# Designing a nanobody against coenzyme PQQ synthesis protein D

The target is bacterial coenzyme PQQ synthesis protein D, or possibly one domain of it. The binder is a nanobody (VHH) of 113 residues.

Target sequence: MPIRKQGIFVQDIGRETLLYSARERVFHVLNATAKFIWELCDGEHSIEDIEQAVRDNFSMTREYDIAGDVQRTLKFFISKGLLEN

Starting binder: QVQLVESGGGLVQPGRSLRLSCAASGYDIGDKYLAWYRQAPGKQRELVASIISEDFTNYADSVKGRFTISRDNGKNTVYLQMNSLKPEDTAVYYCNVKVSRYWGQGTQVTVSS

Folding the sequences together gives this model.
């Protein structure tokens, strides 16, 4: 179950969201879907739960592979060291 | 041990308003995922509204501009304000806390002339 690391802060700027890693001193830009996924990385939701929530909340994007988008987003978080092991 | 109790449903005329409440016990709703779903007879349950933080809400297209989800963390309660109700809003409304995990028993909303 994905869990956000401590010390990662969220700030909304316009229609985008910045994640700030205080330890690494870097910013990452998230769109609305990625922010939604980030908020569900709380250790209480499986990947399948996150996929279901994205499907329910963003169902109008039927041309997109929702499961693939969630997995790519989680891989991005992992590759940037934003999630606990 | 988690219990969700929905209330505020009823029979109303088209164009009227209702406010649904979902009181949670055994679980602190905090900044967590909270949602309202509805199920009309013979249909699958569908998302109506969700909230993750005060600033991040989502709505089904059919209810945008008419319904508002909110929460009161002091009362551990999530709300759905339903304005300009239409007959197609007739359904049992369910509160969901923690994606797909905790559900209330539902409250009936019937919009009829």
């Amino acid at each position: 179950m994905p869990i956000r690391k401590q010390g990662i802060f969220v700030q909304d700027i316009g229609r985008e969201t910045l994640l700030y890693s205080a330890r690494e001193r870097v910013f990452h830009v998230l769109n609305a879907t990625a922010k939604f996924i980030w908020e569900l990385c709380d250790g209480e939701h499986s990947i399948e739960d996150i996929e279901q929530a994205v499907r329910d909340n963003f169902s109008m994007t039927r041309e997109y592979d929702i499961a693939g988008d969630v997995q790519r987003t989680l891989k991005f978080f992992i590759s940037k060291g934003l999630l606990e092991n | 041990q988690v219990q969700l109790v929905e209330s505020g449903g009823g029979l109303v005329q088209p164009g009227r308003s209702l406010r649904l409440s979902c009181a949670a016990s055994g679980y602190d709703i905090g900044d967590k995922y909270l949602a309202w779903y509805r199920q009309a007879p013979g249909k699958q349950r569908e998302l109506v509204a969700s909230i993750i933080s005060e600033d991040f809400t989502n709505y089904a297209d059919s209810v945008k501009g008419r319904f508002t989800i909110s929460r009161d963390n002091g009362k551990n309660t999530v709300y759905l304000q339903m304005n300009s109700l239409k007959p197609e809003d007739t359904a049992v409304y369910y509160c969901n806390v923690k994606v797909s995990r905790y559900w209330g028993q539902g409250t009936q909303v019937t919009v009829s002339s």

Residues are numbered sequentially along each chain, without an antibody numbering scheme. All structures and binding effects here are computed rather than measured.

The site is largely helical. The target offers nonpolar side chains at A32, F36, L40, A53 and F58, acidic ones including E39, E44, D49 and D56, and other polar ones such as K35, H45, Q52 and N57. The binder meets this surface with its three variable loops, CDR1 to CDR3, and with framework residues Y37 and L47.

Each variant is made from, and compared with, the best design so far, called the reference.

## 1. D31G

Binder D31, in CDR1, has no steady contact with the target. The predicted outcome of D31G is a gain in binding, and this variant becomes the reference.

Glycine makes no steady contact either, so contacts do not explain the gain. Removing a negative charge may help against an acidic site, or glycine may let the loop settle more easily.

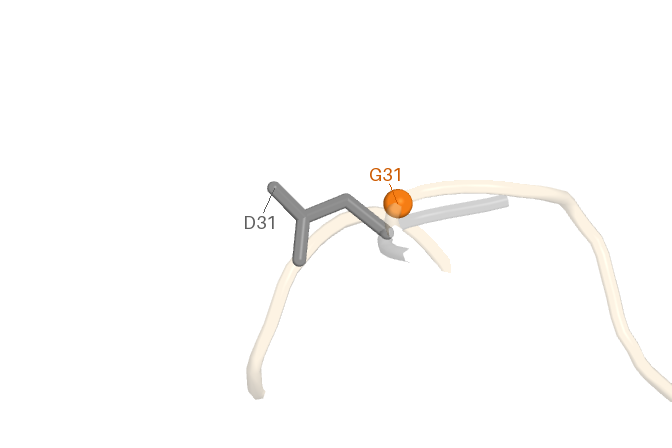
The D31G edit, with the old residue gray and the new one orange; target residues, blue in other close-ups, are too distant to be drawn. Here and below, any dashes link polar atoms that lie close in one sampled model; the text goes by what most predictions agree on, which may be fewer bonds.

## 2. V99K

Binder V99, in CDR3, rests against target H45, D49 and A53, and its backbone hydrogen-bonds to H45. As for V99K, the binder is predicted to end up binding far worse, so valine stays.

No reliable pose emerges, leaving the new contacts unknown. A long, charged lysine plausibly fits badly in a space suited to a compact, nonpolar side chain, even with an acid nearby.

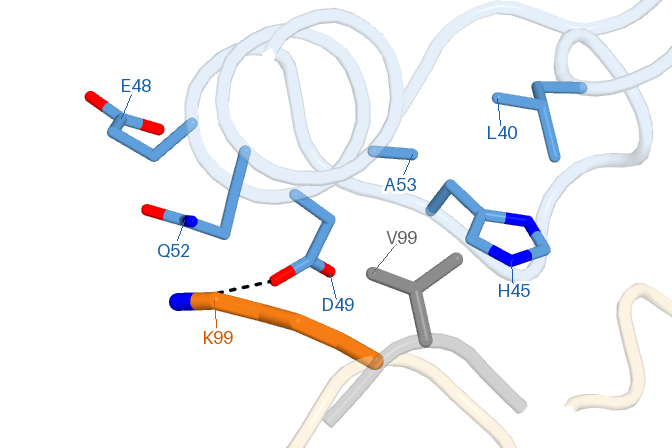
The V99K edit, with target L40, H45, E48, D49, Q52 and A53.

## 3. F56W

Binder F56, in CDR2, lies against target K35 and F36. Changing it to tryptophan loosens the binder's predicted hold, and the edit is dropped.

W56 touches target F36, N57 and F58, and binder N58 gains hydrogen bonds to target N57. However, binder S53 and V99 lose their hydrogen bonds to target E39 and H45, and binder L47 leaves target D56. The larger ring seems to fit at the expense of contacts elsewhere.

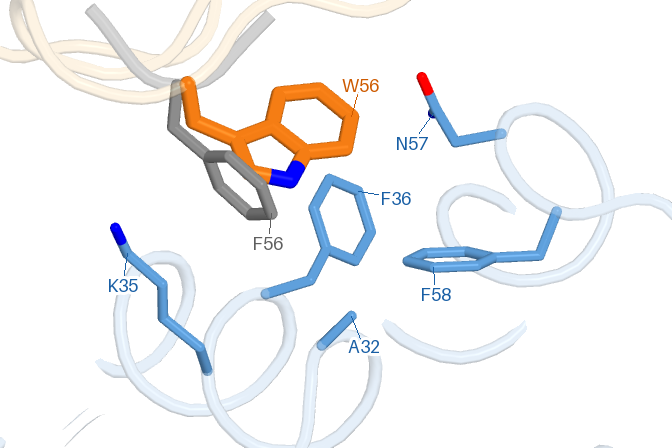
The F56W edit, with target A32, K35, F36, N57 and F58.

## 4. V99M

Methionine replaces binder V99, which contacts target H45, D49 and A53. The computed outcome of V99M is a large loss of binding, and the reference stands.

M99 lies against target D49, Q52 and A53 but loses both the packing and the backbone bond with H45. New polar contacts, from binder N58 to target N57 and binder R101 to target D49, do not compensate. Being nonpolar is apparently not enough here, as the longer chain may prevent the loop from seating closely.

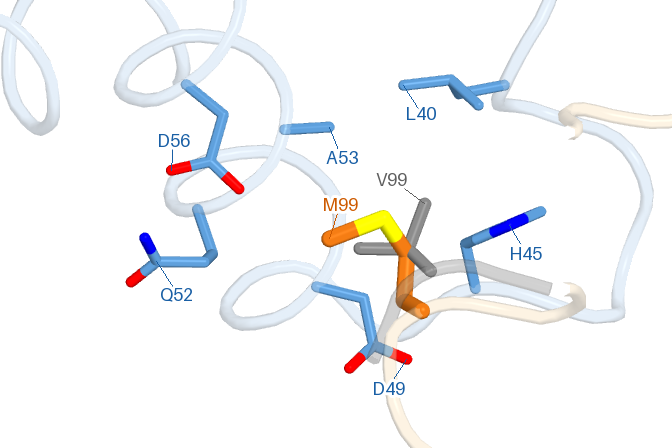
The V99M edit, with target L40, H45, D49, Q52, A53 and D56.

## 5. Y27F+V99S

Binder Y27, in CDR1, touches and hydrogen-bonds to target E44, while binder V99 sits on target H45, D49 and A53. With Y27F+V99S, the binder is expected to bind far worse. Neither edit is kept.

F27 has no steady contact, and S99 only grazes target H45 and D49. The salt bridge to target E44 passes from binder K32 to K98. Losing valine's packing is a likely cause, although this variant cannot separate the two edits.

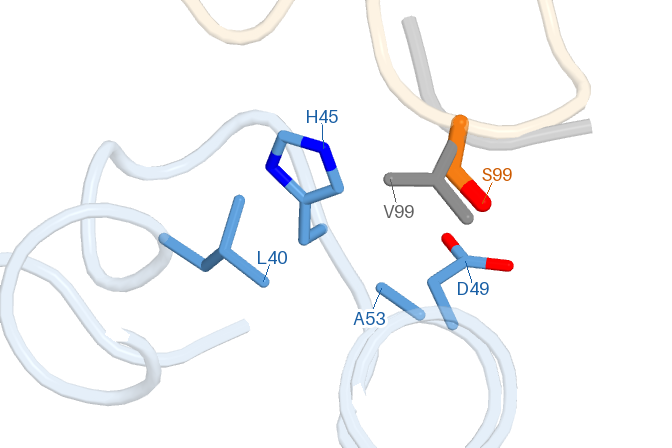
The V99S edit, with target L40, H45, D49 and A53.

## 6. Y33F

Binder Y33, in CDR1, packs against target F36 and L40 and hydrogen-bonds to target N57. The change is Y33F, and the predicted hold is far looser, so tyrosine stays.

F33 preserves the packing but lacks the hydroxyl needed for the hydrogen bond. No other contact changes, which points to that bond as important. A polar group enclosed in an interface is costly when left without a partner, and this may be what happens to target N57.

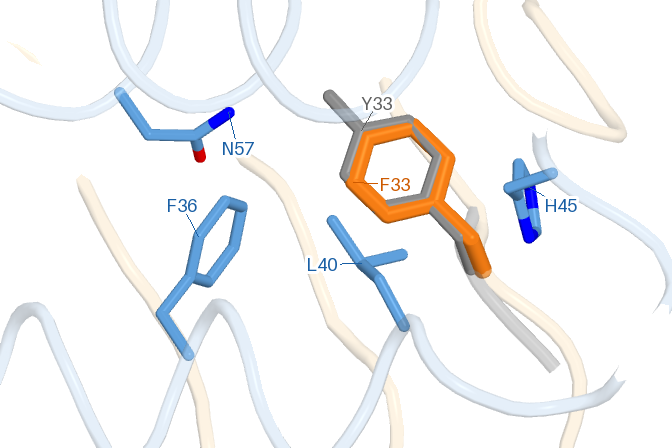
The Y33F edit, with target F36, L40, H45 and N57.

## 7. S50K

Binder S50, in CDR2, also hydrogen-bonds to target N57. The predicted outcome of S50K is a large loss of binding, and serine is retained.

The variant cannot be placed on the target with confidence. A reasonable inference is that serine supplies a hydrogen bond in a space too small for lysine.

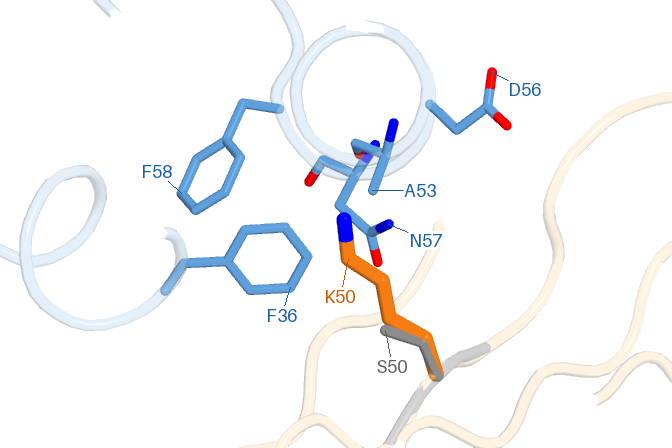
The S50K variant laid onto the earlier design's pose, with target F36, A53, D56, N57 and F58.

## 8. Y27P

Proline replaces binder Y27, whose packing and hydrogen bond both involve target E44. The binder is predicted to end up binding about as well as before, and the reference is unchanged.

P27 makes no lasting contact, and binder Y33 loses its packing against target F36. Binder K98 gains a salt bridge to target E44, which may offset these losses.

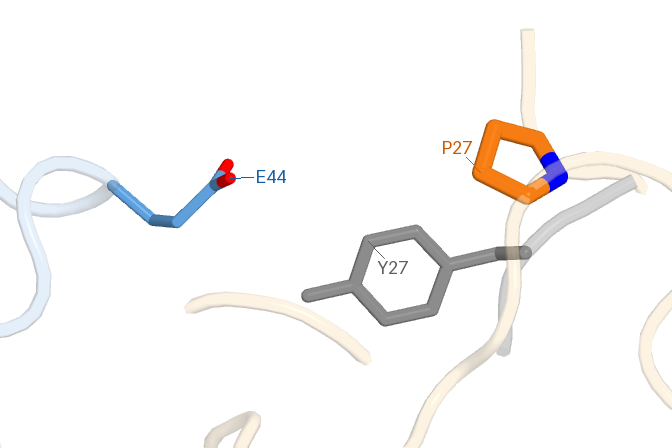
The Y27P edit, with target E44.

## 9. S53G+S100Y

Binder S53, in CDR2, hydrogen-bonds to target E39, and binder S100, in CDR3, just brushes target Q52. The effect of S53G+S100Y is a tighter predicted hold. Both edits join D31G in the reference.

G53 gives up the hydrogen bond and hardly reaches target E39. Y100 packs against and hydrogen-bonds to both target Q52 and D56, while binder F56 gains contact with target A32. The longer reach at position 100 is a plausible explanation, but neither edit is tested alone.

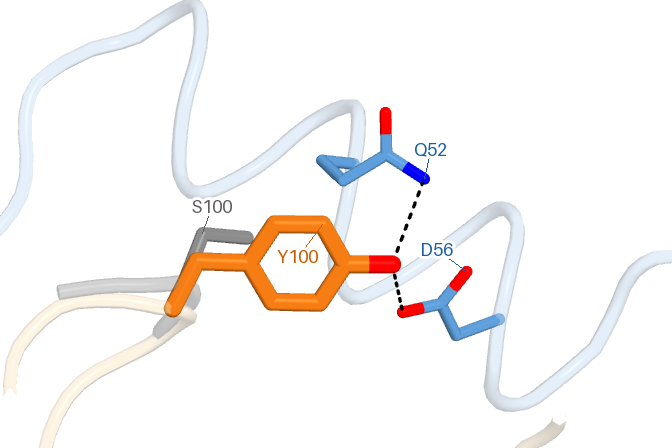
The S100Y edit, with target Q52 and D56.

## 10. I52L+F56Y

In CDR2, binder I52 contacts target F36, E39 and L40, and binder F56 now contacts target A32, F36 and F58. The modelled outcome of I52L+F56Y is a loss of binding, so both edits are discarded.

L52 keeps the same partners, whereas Y56 keeps only target F36. Binder D55 gains a salt bridge to target K35, and binder N58 gains hydrogen bonds to target N57. Poorer nonpolar packing may outweigh these additions, with either edit potentially responsible.

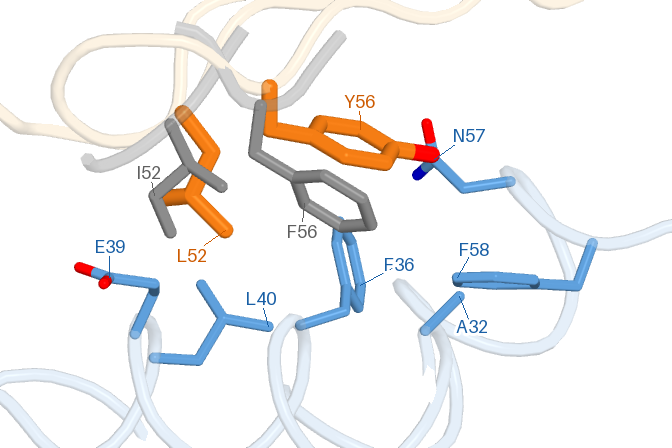
The I52L+F56Y edits, with target A32, F36, E39, L40, N57 and F58.

## 11. F56L

Binder F56 sets its ring against target A32, F36 and F58. As for F56L, the binder is expected to bind about as well as before, and phenylalanine remains.

L56 rests on target K35 and F36. An aromatic ring thus appears optional, provided a moderately sized nonpolar side chain covers this patch.

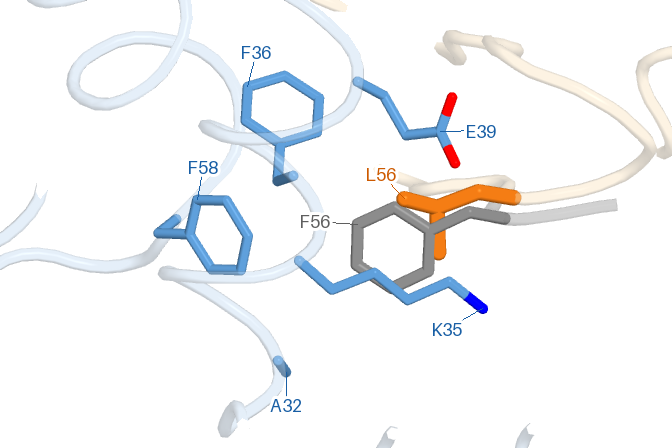
The F56L edit, with target A32, K35, F36, E39 and F58.

## 12. V99P

Binder V99 fits against target H45, D49 and A53. Changing it to proline makes the computed hold far looser, and the edit is rejected.

P99 keeps the backbone bond to target H45, but the pose shifts and it packs against target F36, L40 and A53. Binder Y27 and K32 lose target E44, while new contacts include a salt bridge from binder K98 to target D42. Proline's constrained backbone may reshape CDR3 and so reposition the binder.

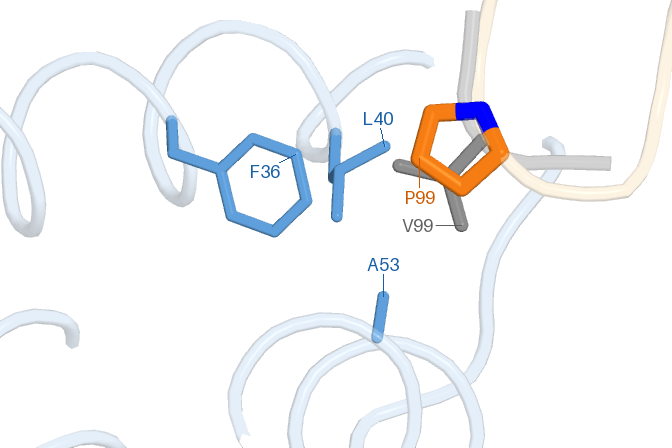
The V99P edit, with the old binder laid onto the new pose beside target F36, L40 and A53.

## 13. R101E

Binder R101, in CDR3, has no persistent target contact. The predicted outcome of R101E is no real change in binding, so the reference keeps arginine.

E101 finds no steady partner either. Tolerance of a charge reversal suggests that the site's acidity does not make every positive charge on the binder useful.

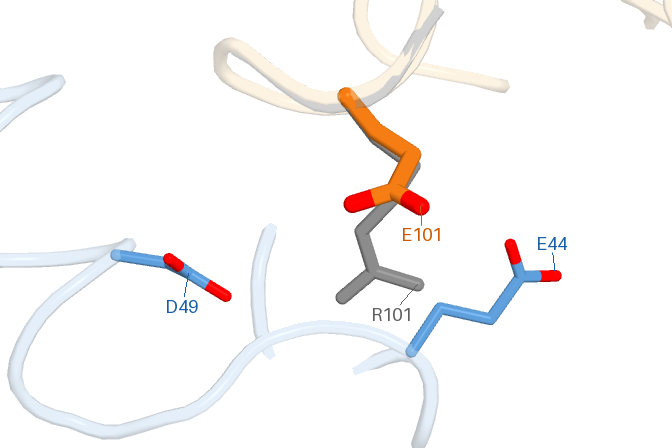
The R101E edit, with target E44 and D49.

## 14. V99H

Histidine takes the place of binder V99 beside target H45, D49 and A53. The binder is predicted to end up binding far worse, and valine is kept.

H99 touches target Q52 and A53 and hydrogen-bonds to target D56, but loses target H45. Binder Y100 loses its hydrogen bond to target Q52, and binder Y27 and L47 lose packing. The ring is probably too bulky to sit where valine does.

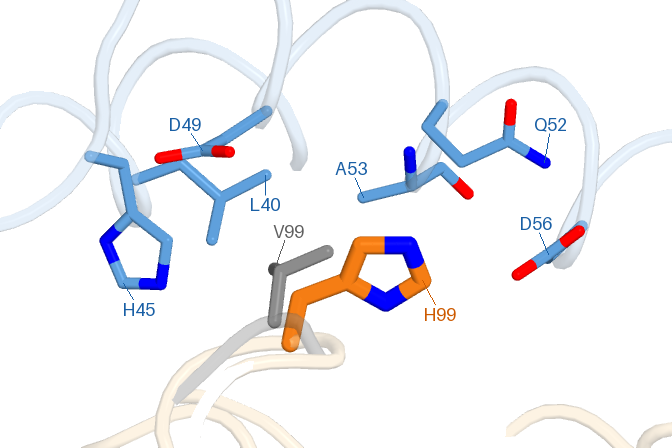
The V99H edit, with target L40, H45, D49, Q52, A53 and D56.

## 15. V99A

Alanine trims the branches from binder V99, which spans target H45, D49 and A53. The effect is a far looser predicted hold, leaving the reference as it is.

A99 touches only target H45, without the backbone bond. Binder Y100 loses its hydrogen bond to target Q52 and its packing against target D56, though binder R101 gains a salt bridge to target D49. Alanine seems to underfill a space that larger residues overfill.

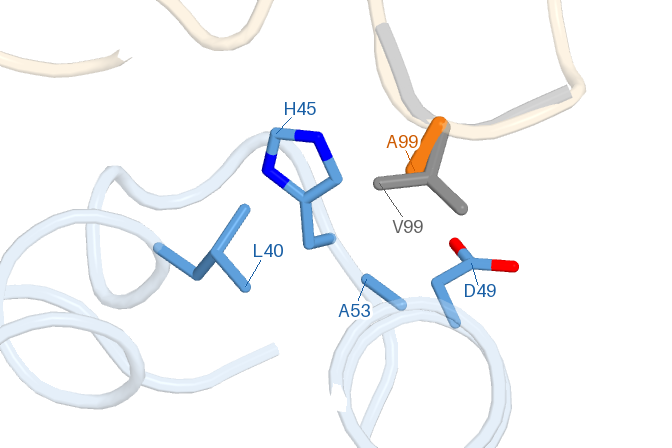
The V99A edit, with target L40, H45, D49 and A53.

## 16. E54D

Binder E54, in CDR2, makes no steady contact with the target. The computed outcome of E54D is no real change in binding, and it is not carried forward.

D54 also lacks a partner. Shortening this side chain while keeping its charge presumably changes little at the interface.

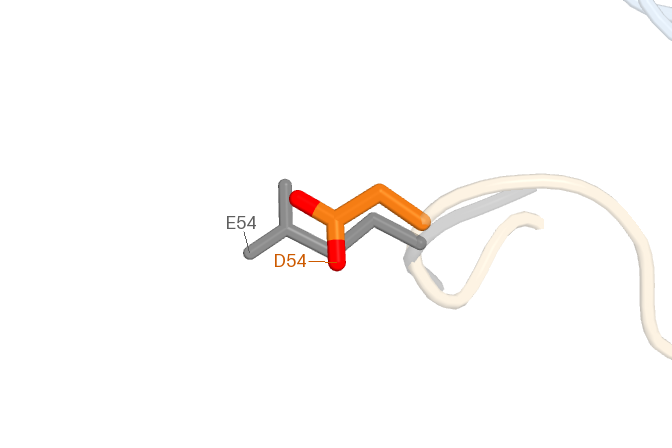
The E54D edit, with no target residue near enough to be drawn.

## 17. Y27L+Y100R

Binder Y27 engages target E44, and binder Y100 engages target Q52 and D56, each through packing and hydrogen bonding. As for Y27L+Y100R, the binder is predicted to bind about as well as before, so the pair is not adopted.

L27 has no steady contact. R100 lies along target Q52 and forms a salt bridge with target D56, while binder V99 loses contact with target D49. From this variant alone, the edits could be individually neutral or could cancel out.

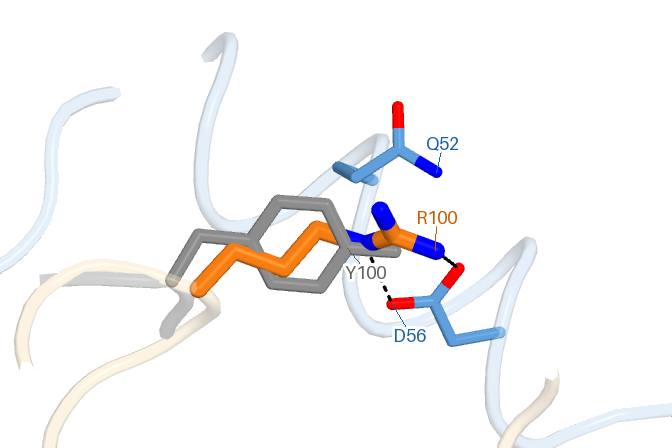
The Y100R edit of the paired variant, with target Q52 and D56.

## 18. Y100R

Only binder Y100 changes here, the residue that touches and hydrogen-bonds to target Q52 and D56. With Y100R, the predicted hold is tighter, and this variant becomes the reference.

R100 again packs against target Q52 and forms a salt bridge with target D56, and binder V99 again loses target D49. Arginine probably suits this spot by combining reach with a complementary charge. Comparison with variant 17 implies that Y27L costs something in this setting, perhaps because no new contact replaces those lost with target E44.

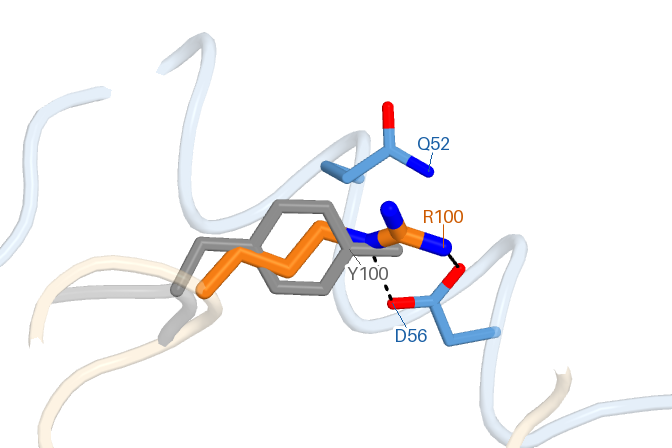
The Y100R edit alone, with target Q52 and D56.

## The final design

The best design overall is variant 18, which carries D31G+S53G+S100R relative to the start. It is predicted to bind far better than the starting design, and its interface is modelled with confidence.

Final binder: QVQLVESGGGLVQPGRSLRLSCAASGYDIGGKYLAWYRQAPGKQRELVASIIGEDFTNYADSVKGRFTISRDNGKNTVYLQMNSLKPEDTAVYYCNVKVRRYWGQGTQVTVSS

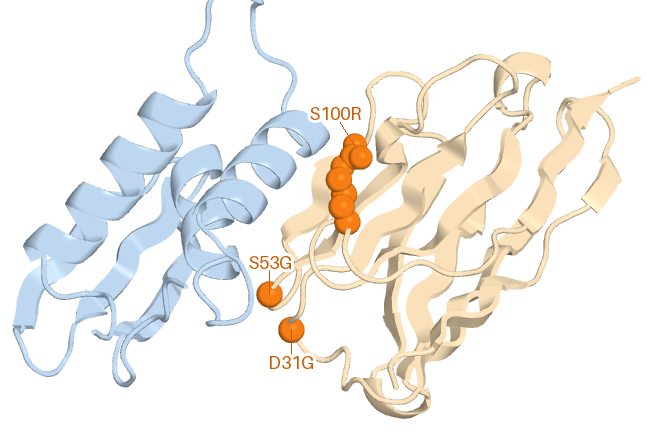
The whole final complex, with the target pale blue, the binder pale orange and the side chains that differ from the start as orange spheres.

## What this target wants from a binder

The predictions favor a compact, branched, nonpolar residue at binder position 99, against target H45 and A53. Every variant that replaces this valine fares far worse. They also favor hydroxyl partners for target N57, supplied by binder Y33 and S50, and a long, positive side chain at binder position 100, where arginine pairs with target D56.

Around target F36 and L40, the models favor nonpolar cover from binder Y33, I52 and F56, with leucine an acceptable substitute at 56. Framework Y37 and L47 contact target D56 but are untested. Binder Y27, K32 and K98 surround target E44, and replacing Y27 is tolerated in one setting but appears costly in another.

Outside the steady contacts, the predictions prefer glycine to aspartate at binder position 31 and are indifferent to E54D and R101E. They argue against resizing or rigidifying binder V99, removing the hydroxyl of Y33, placing lysine at 50 or tryptophan at 56, and combining I52L with F56Y.